# Nanobody mutants against an FtsK gamma domain-containing protein

## The starting design

The starting design was a 118-residue nanobody, modelled against an FtsK gamma domain-containing protein from unclassified Hydrogenophilales. Every statement about binding below traces back to a computed assessment of the interface, and the structures too were predicted rather than measured.

Target sequence: MGIKNPSLQDALEVLLQRQREHGKPVIDYPISLLQRRLRLGYACAVSLMGELKLLGFVRTISETAVQLTFSPTEQDSP

Starting nanobody: EVQLVESGGGLVQPGGSLRLSCAASDYDFSSYLFGWYRQAPGKGREFVAAILVGGRTLYADSVKGRFTISRDNSKNTVYLQMNSLRAEDTAVYYCAAVNSLNSSRLYWGQGTQVTVSS

Here is the predicted structure of the unmutated complex.
């Protein structure tokens, strides 16, 4: 496979981008989002989400949504 | 494979400042993201700040504007500058590291005590 394998940091950046795009702290359907943006299979997306939770970067708020545990700053745009 | 050693903790008055350091043993420091976490007695460990590969920083809302995380890849060291300290910042502070390319292992330092008291 000649393409870059997505990393934990790539997954975090996807969530930060979505939060900026929508102006909301809550991210709906984050597994599907990771799959689409990073071209991941389901199991890989679930694994990366689990690592984000372990590090305390996200918290589950419902069956379909997570919330970042911090607010993005205006100066941290990619 | 990475070992982390925190230093710089101590006793300080409210409103004071401290700088914590986290020396990382390692051969691939620049590939790691780093975080500071803290744990007050009887409480769970809480996220404080992180610095990503490439330099992007993240802060818990409770410390934003008062704490600054930074890294110096040439010295294999991560810093947490803590200003305007408050009693509620009292905790053991832990440095943590994850390789951004292979996140199967989370590494922790031993912790350094920060006490903010009159």
């Amino acid at each position: 496979m000649g393409i870059k394998n997505p990393s934990l940091q790539d997954a975090l950046e996807v969530l930060l981008q979505r939060q900026r795009e929508h102006g909301k702290p809550v991210i709906d359907y984050p597994i599907s989002l990771l799959q689409r943006r990073l071209r991941l299979g389901y199991a890989c997306a679930v694994s990366l989400m689990g690592e984000l939770k372990l590090l305390g970067f996200v918290r589950t708020i419902s069956e379909t949504a997570v919330q970042l545990t911090f607010s993005p700053t205006e100066q941290d745009s990619p | 494979e990475v070992q982390l050693v925190e230093s710089g903790g101590g006793l300080v008055q409210p409103g004071g400042s401290l700088r914590l350091s986290c020396a990382a043993s390692d051969y691939d420091f620049s590939s790691y993201l780093f975080g500071w976490y803290r744990q007050a007695p009887g409480k769970g460990r809480e996220f404080v700040a992180a610095i990503l590969v490439g330099g992007r920083t993240l802060y818990a809302d409770s410390v934003k504007g008062r704490f600054t995380i930074s890294r110096d890849n040439s010295k294999n060291t991560v810093y947490l500058q803590m200003n305007s300290l408050r009693a509620e910042d009292t905790a053991v502070y832990y440095c943590a590291a994850v390789n951004s390319l292979n996140s199967s292992r989370l590494y922790w330092g031993q912790g350094t005590q920060v006490t903010v008291s009159s």

Numbering is sequential along each chain and follows no antibody scheme. In CDR2, Leu52 lay against the target's Gln9 and Leu12, Arg56 paired with its Glu13, and Leu58 met its Phe70. The binder's Phe47 and Ala50 covered target Phe57, while its Tyr37, Val98 and Leu106 gathered around target Leu55. Ser103 in CDR3 hydrogen-bonded to target Glu51.

All mutations were in the binder. Each mutant was compared with the parent, meaning the best design at that point.

## CDR2 and the neighbouring loops

L33N + R56N + S100Y was predicted to destabilize the complex severely. In the parent, Leu33 (CDR1) and Ser100 (CDR3) had grazed the target's Leu8 and Gln9, and Arg56 had formed its salt bridge. The mutant could not be placed reliably on the target, and no single mutation could be blamed.

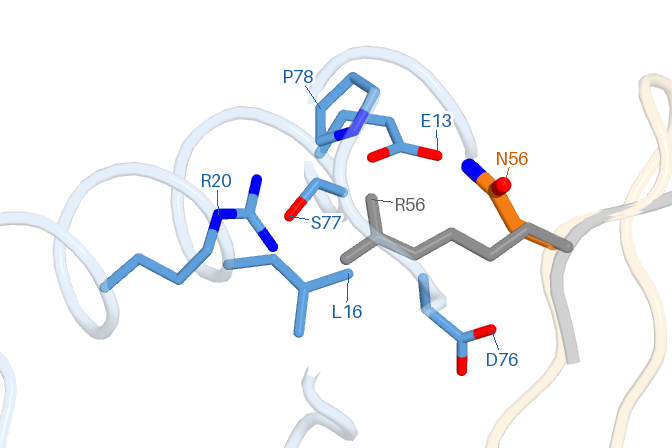
R56N laid onto the parent's pose near target Glu13, Leu16 and Arg20, with the old side chain gray, the new one orange and target residues blue. These views use one predicted model apiece and draw its polar contacts as dashes; a bond that most other predictions lack is treated as absent in the text.

Y59F, in CDR2, was predicted to be harmless. Tyr59 had only brushed the target's Phe70 and Ser71, and phenylalanine still brushed Phe70, so the hydroxyl seemed to contribute little. The parent was retained.

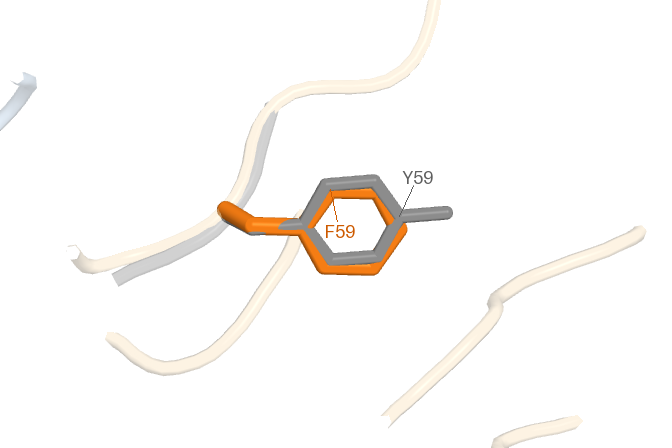
Y59F, with no target residue close enough to be drawn.

With L58D + S103V, predicted binding was far weaker. No credible pose remained. Aspartate put a charge where leucine had met the target's Phe70 ring, and valine could not reproduce serine's hydrogen bond to target Glu51. Either could have been costly.

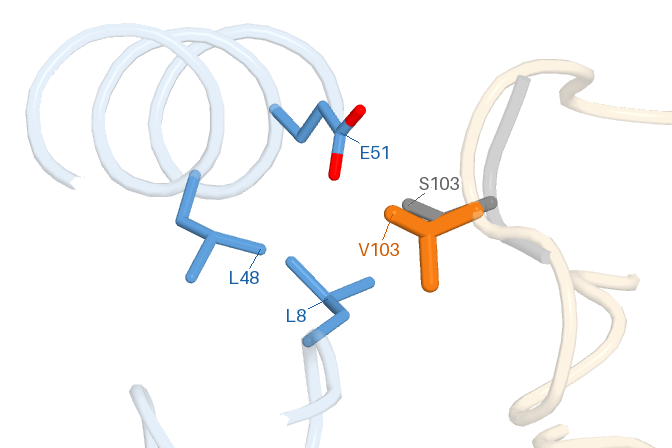
S103V laid onto the parent's pose beside target Leu8, Leu48 and Glu51.

L52Q + S103V also came out far behind in the prediction, again without a dependable pose. Glutamine introduced a polar amide where Leu52 had rested on the target's Gln9 and Leu12. The shared valine cast suspicion on position 103, but it was not tested alone.

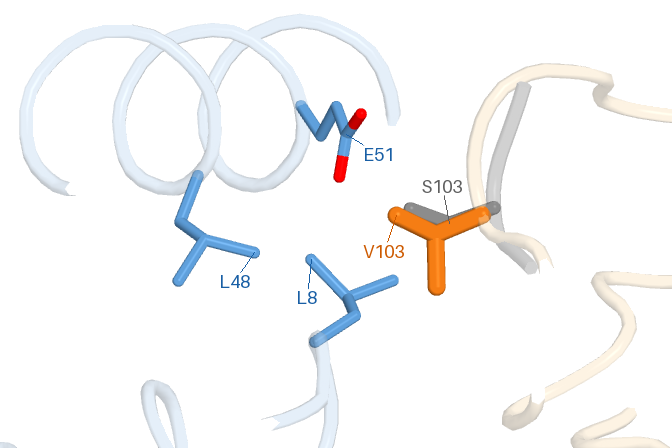
S103V from the L52Q + S103V mutant, superimposed on the parent's pose with target Leu8, Leu48 and Glu51.

R56V left predicted binding essentially unchanged and was not adopted. Valine gave up the salt bridge with target Glu13 and only skimmed target Leu16, against which the binder's Leu58 now settled. Arginine had also been close to the target's Arg20, so repulsion may have offset much of the salt bridge's value.

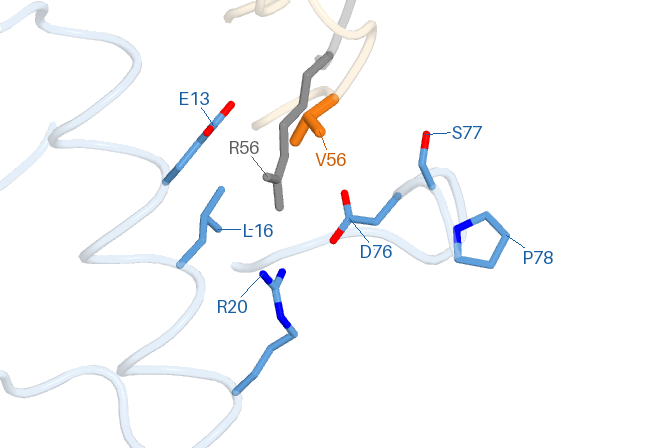
R56V near target Glu13, Leu16 and Arg20.

## The Glu51 helix and the strand edge

T57R + S103R + L106T was predicted to stabilize the complex, and it became the parent. Ser103 had touched target Leu8 and hydrogen-bonded to Glu51, whereas Arg103 lay along target Leu48 and formed a salt bridge with Glu51. Arginine suits such a spot because a hydrocarbon stem carries its charge.

Thr106 kept the contact with target Leu55, and Arg57, like the threonine before it, scarcely reached target Asp76. The binder's Leu58 also gained contacts with target Leu16 and Phe57. The salt bridge was an attractive explanation, but the three mutations were not separated.

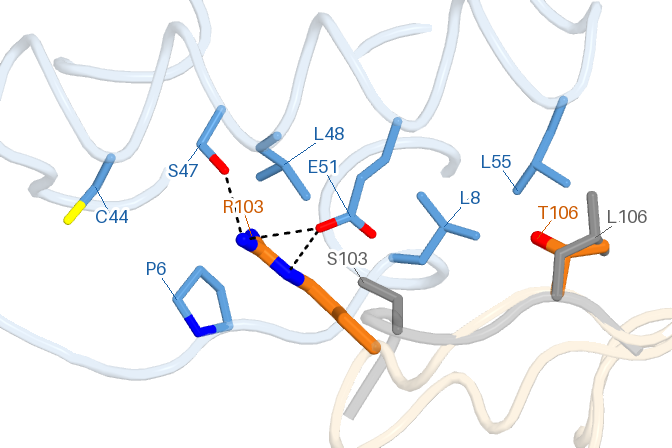
S103R and L106T with target Leu8, Leu48, Glu51 and Leu55.

For L52Y + R56W, the prediction was much weaker binding. Large rings replaced the leucine on target Gln9 and Leu12 and the arginine on target Glu13 and Leu16, and no trustworthy pose emerged. Since valine had been tolerated at 56, crowding seemed a likelier cause than the lost charge.

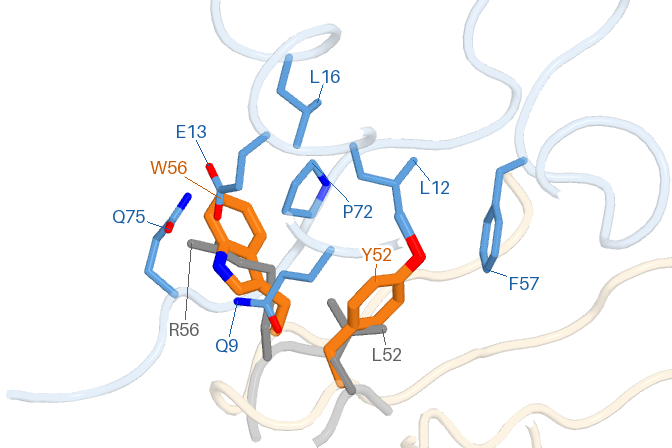
L52Y and R56W with target Gln9, Leu12, Glu13 and Leu16.

L58Y was predicted to be very harmful. Leu58 had fitted among the target's Leu16, Phe57 and Phe70, and tyrosine alone was enough to leave the pose unresolved. This hydrophobic hollow probably could not accommodate a longer, rigid ring with a polar tip.

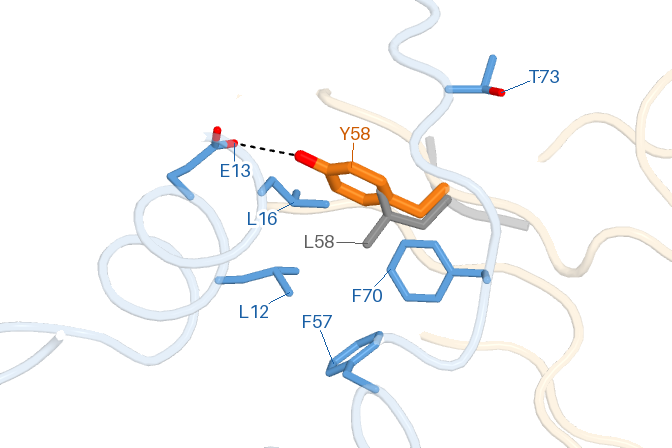
L58Y among target Leu12, Leu16, Phe57 and Phe70.

R56I + Y59V came out ahead in the prediction and was carried forward. Ile56 abandoned the Glu13 salt bridge and only grazed target Leu16. Where Tyr59 had made glancing contacts, Val59 formed a backbone-to-backbone hydrogen bond with target Ser71. The binder's Arg57 and Asp61 added similar bonds to target Thr73 and Thr69, although its Lys64 lost its hydrogen bonds to Ser71.

The pattern resembled two strands pairing edge to edge. Valine favors an extended backbone and may have encouraged this, though neither mutation was tested alone.

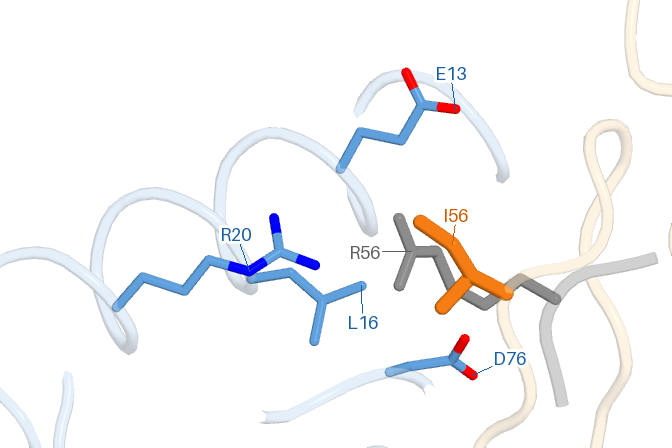
R56I near target Glu13, Leu16, Arg20 and Asp76.

## The surface from Gln9 to Phe70

L33R made predicted binding far weaker. Leu33 of CDR1 had been resting on the target's Gln9, and with arginine no convincing pose was found. A long, charged side chain was presumably hard to house against the start of this target helix.

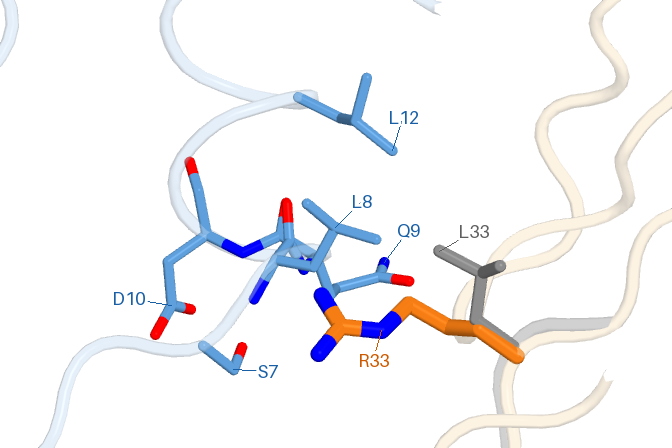
L33R laid onto the parent's pose beside target Leu8, Gln9, Asp10 and Leu12.

L58V was predicted to destabilize the complex. Valine still touched the target's Leu16 and Phe70 but no longer reached its Phe57. Taken with the tyrosine result, this suggested that hydrophobicity was not enough and that the hollow suited leucine's length and shape.

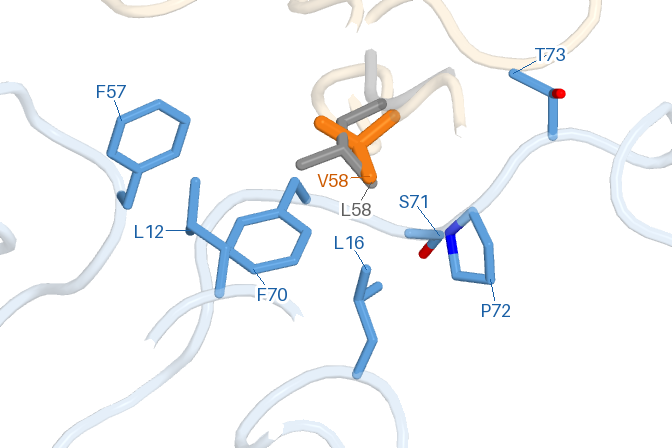
L58V with target Leu12, Leu16, Phe57 and Phe70.

On its own, L52Q came out behind in the prediction. Glutamine kept the contact with target Gln9 but lost Leu12, and the backbone of the binder's Val53 no longer hydrogen-bonded to Gln9. An amide was probably a poorer partner for target Leu12 than another leucine, and the parent stood.

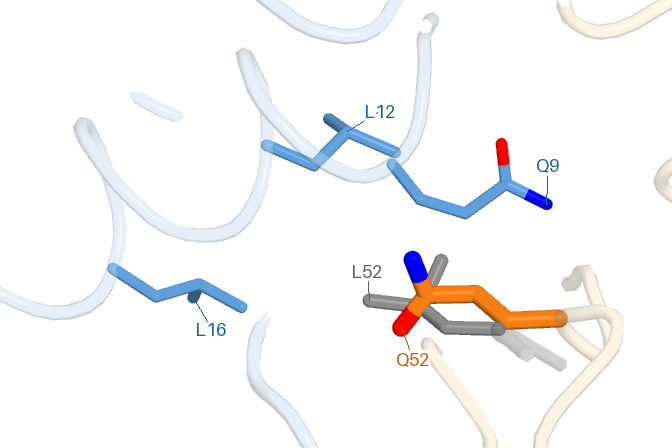
L52Q with target Gln9, Leu12 and Leu16.

S104A made no appreciable difference to predicted binding and was not kept. This CDR3 serine had been only marginally in touch with target Glu51, and alanine made no lasting contact, consistent with a peripheral position.

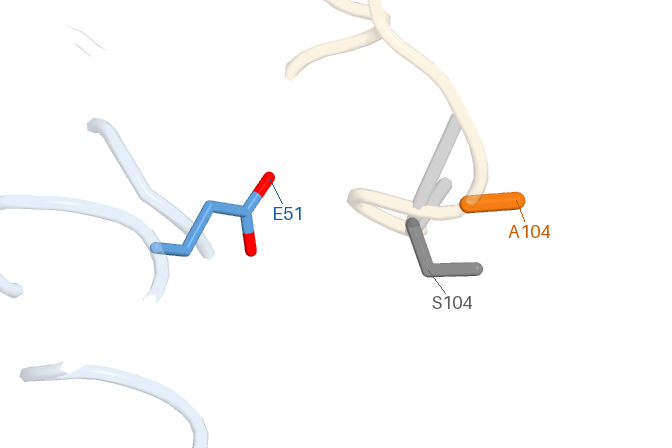
S104A near target Glu51.

L58K + V98N + N102Q was predicted to be harmful. Lys58 retained only Phe70 of leucine's three target partners. In CDR3, Asn98 touched target Leu8 as valine had, and Gln102, like asparagine, stayed at the fringe near target Asn5. The pose shifted, and the backbone bonds to target Thr69, Ser71 and Thr73 disappeared despite new hydrogen bonds elsewhere. A charge in the hydrophobic hollow was a plausible cause, though not an isolated one.

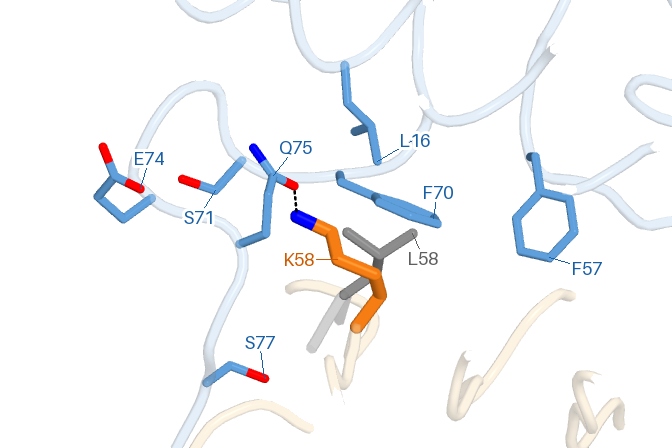
L58K with target Leu16, Phe57, Phe70 and Ser71.

## CDR2 and CDR3 around the N-terminal helix

V53L was neutral in the prediction, so the parent was unchanged. Leucine preserved valine's backbone hydrogen bond to target Gln9 and added side-chain contact with it. The position seemed to contribute mainly through its backbone.

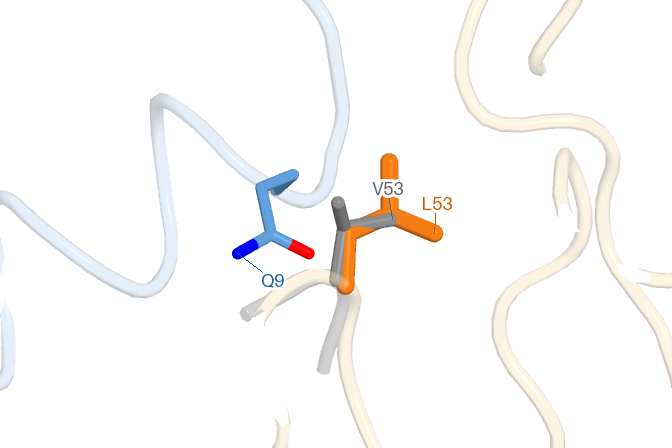
V53L beside target Gln9.

A50L was likewise predicted to be harmless, and it was not taken forward. Both alanine and leucine lay against the target's Phe57. Small gains elsewhere came with the loss of a contact between the binder's Phe47 and target Gly56. There appeared to be room for the extra bulk but no net reward.

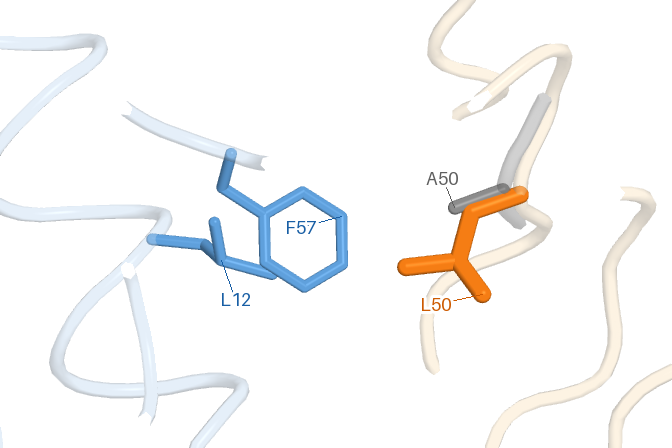
A50L with target Leu12 and Phe57.

With N99S, predicted binding was stronger, and this mutant became the parent. Asn99 in CDR3 had made no persistent contact, and serine only just reached target Ser7. The contacts did not explain the gain, which might have come from the loop's own conformation.

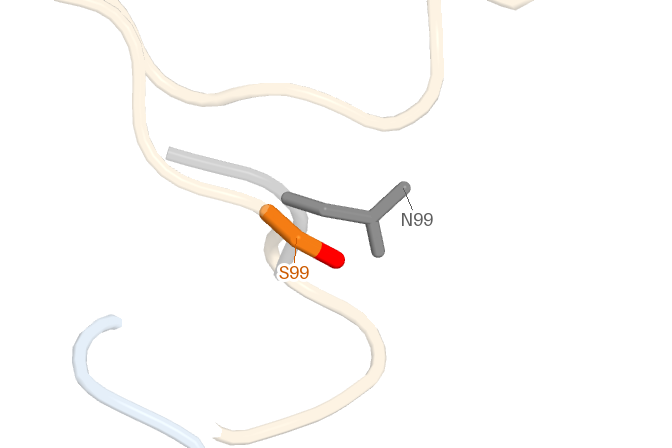
N99S, with no target residue near enough to be drawn.

L58H + S100W was predicted to destabilize the complex greatly, and it was discarded. In the parent, Leu58 had touched the target's Leu12, Leu16, Phe57 and Phe70. Ser100 had rested on target Gln9, with its backbone hydrogen-bonded to Ser7. The mutant had no reliable pose. A polar ring in the hollow or a bulky indole beside the helix could each have been responsible.

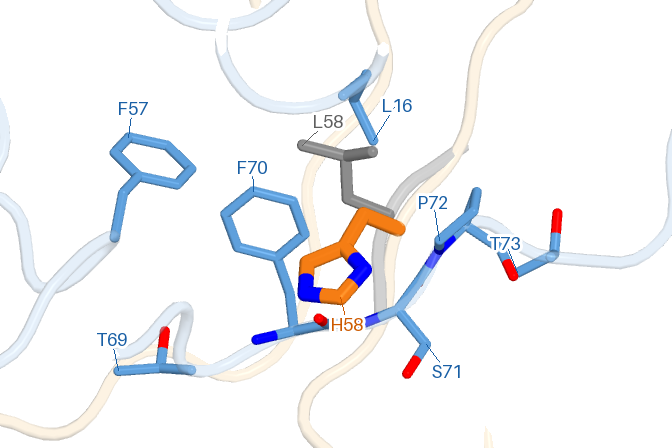
L58H laid onto the parent's pose among target Leu16, Phe57 and Phe70.

## The assembled interface

The best design overall carried R56I + T57R + Y59V + N99S + S103R + L106T. It came out far ahead of the starting design in the prediction, although its modelled interface was only moderately confident. In this model, the binder's Arg57 formed a salt bridge with target Asp76, and its Arg103 also hydrogen-bonded to target Ser47.

Final nanobody: EVQLVESGGGLVQPGGSLRLSCAASDYDFSSYLFGWYRQAPGKGREFVAAILVGGIRLVADSVKGRFTISRDNSKNTVYLQMNSLRAEDTAVYYCAAVSSLNRSRTYWGQGTQVTVSS

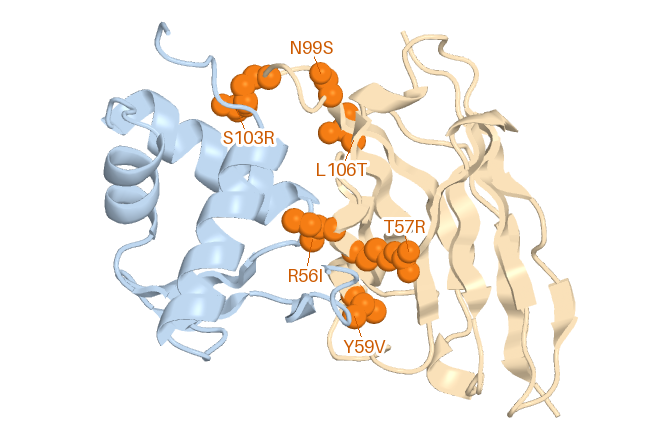
The whole final complex, with the target pale blue, the binder pale orange and side chains that differ from the start as orange spheres.

## What the target wants from a binder

The predictions favored a closely fitted hydrophobic centre. Leucine at binder position 58 filled the hollow formed by target Leu12, Leu16, Phe57 and Phe70, and every mutant that replaced it fell behind. Leucine was also preferred at 52 and 33, against the helix bearing target Gln9. The binder's Tyr37, Phe47 and Trp108 covered the target's Leu55 to Phe57 stretch, but were never varied.

Around this centre, the favored designs paired the backbone of binder residues 57 to 61 with target residues 69 to 73, with valine at 59. They also placed arginines at 103 and 57, opposite target Glu51 and Asp76, although these features arrived through combined mutations. Serine was favored over asparagine at 99. Position 56 did not need a charge, and 50, 53 and 104 tolerated the aliphatic replacements tried.

The predictions argued against shortening position 58 or giving it a ring or a charge, and against glutamine at 52 or arginine at 33. Large aromatics at 52, 56 and 100, and valine at 103, were also disfavored, with the caveat that each appeared only alongside other mutations.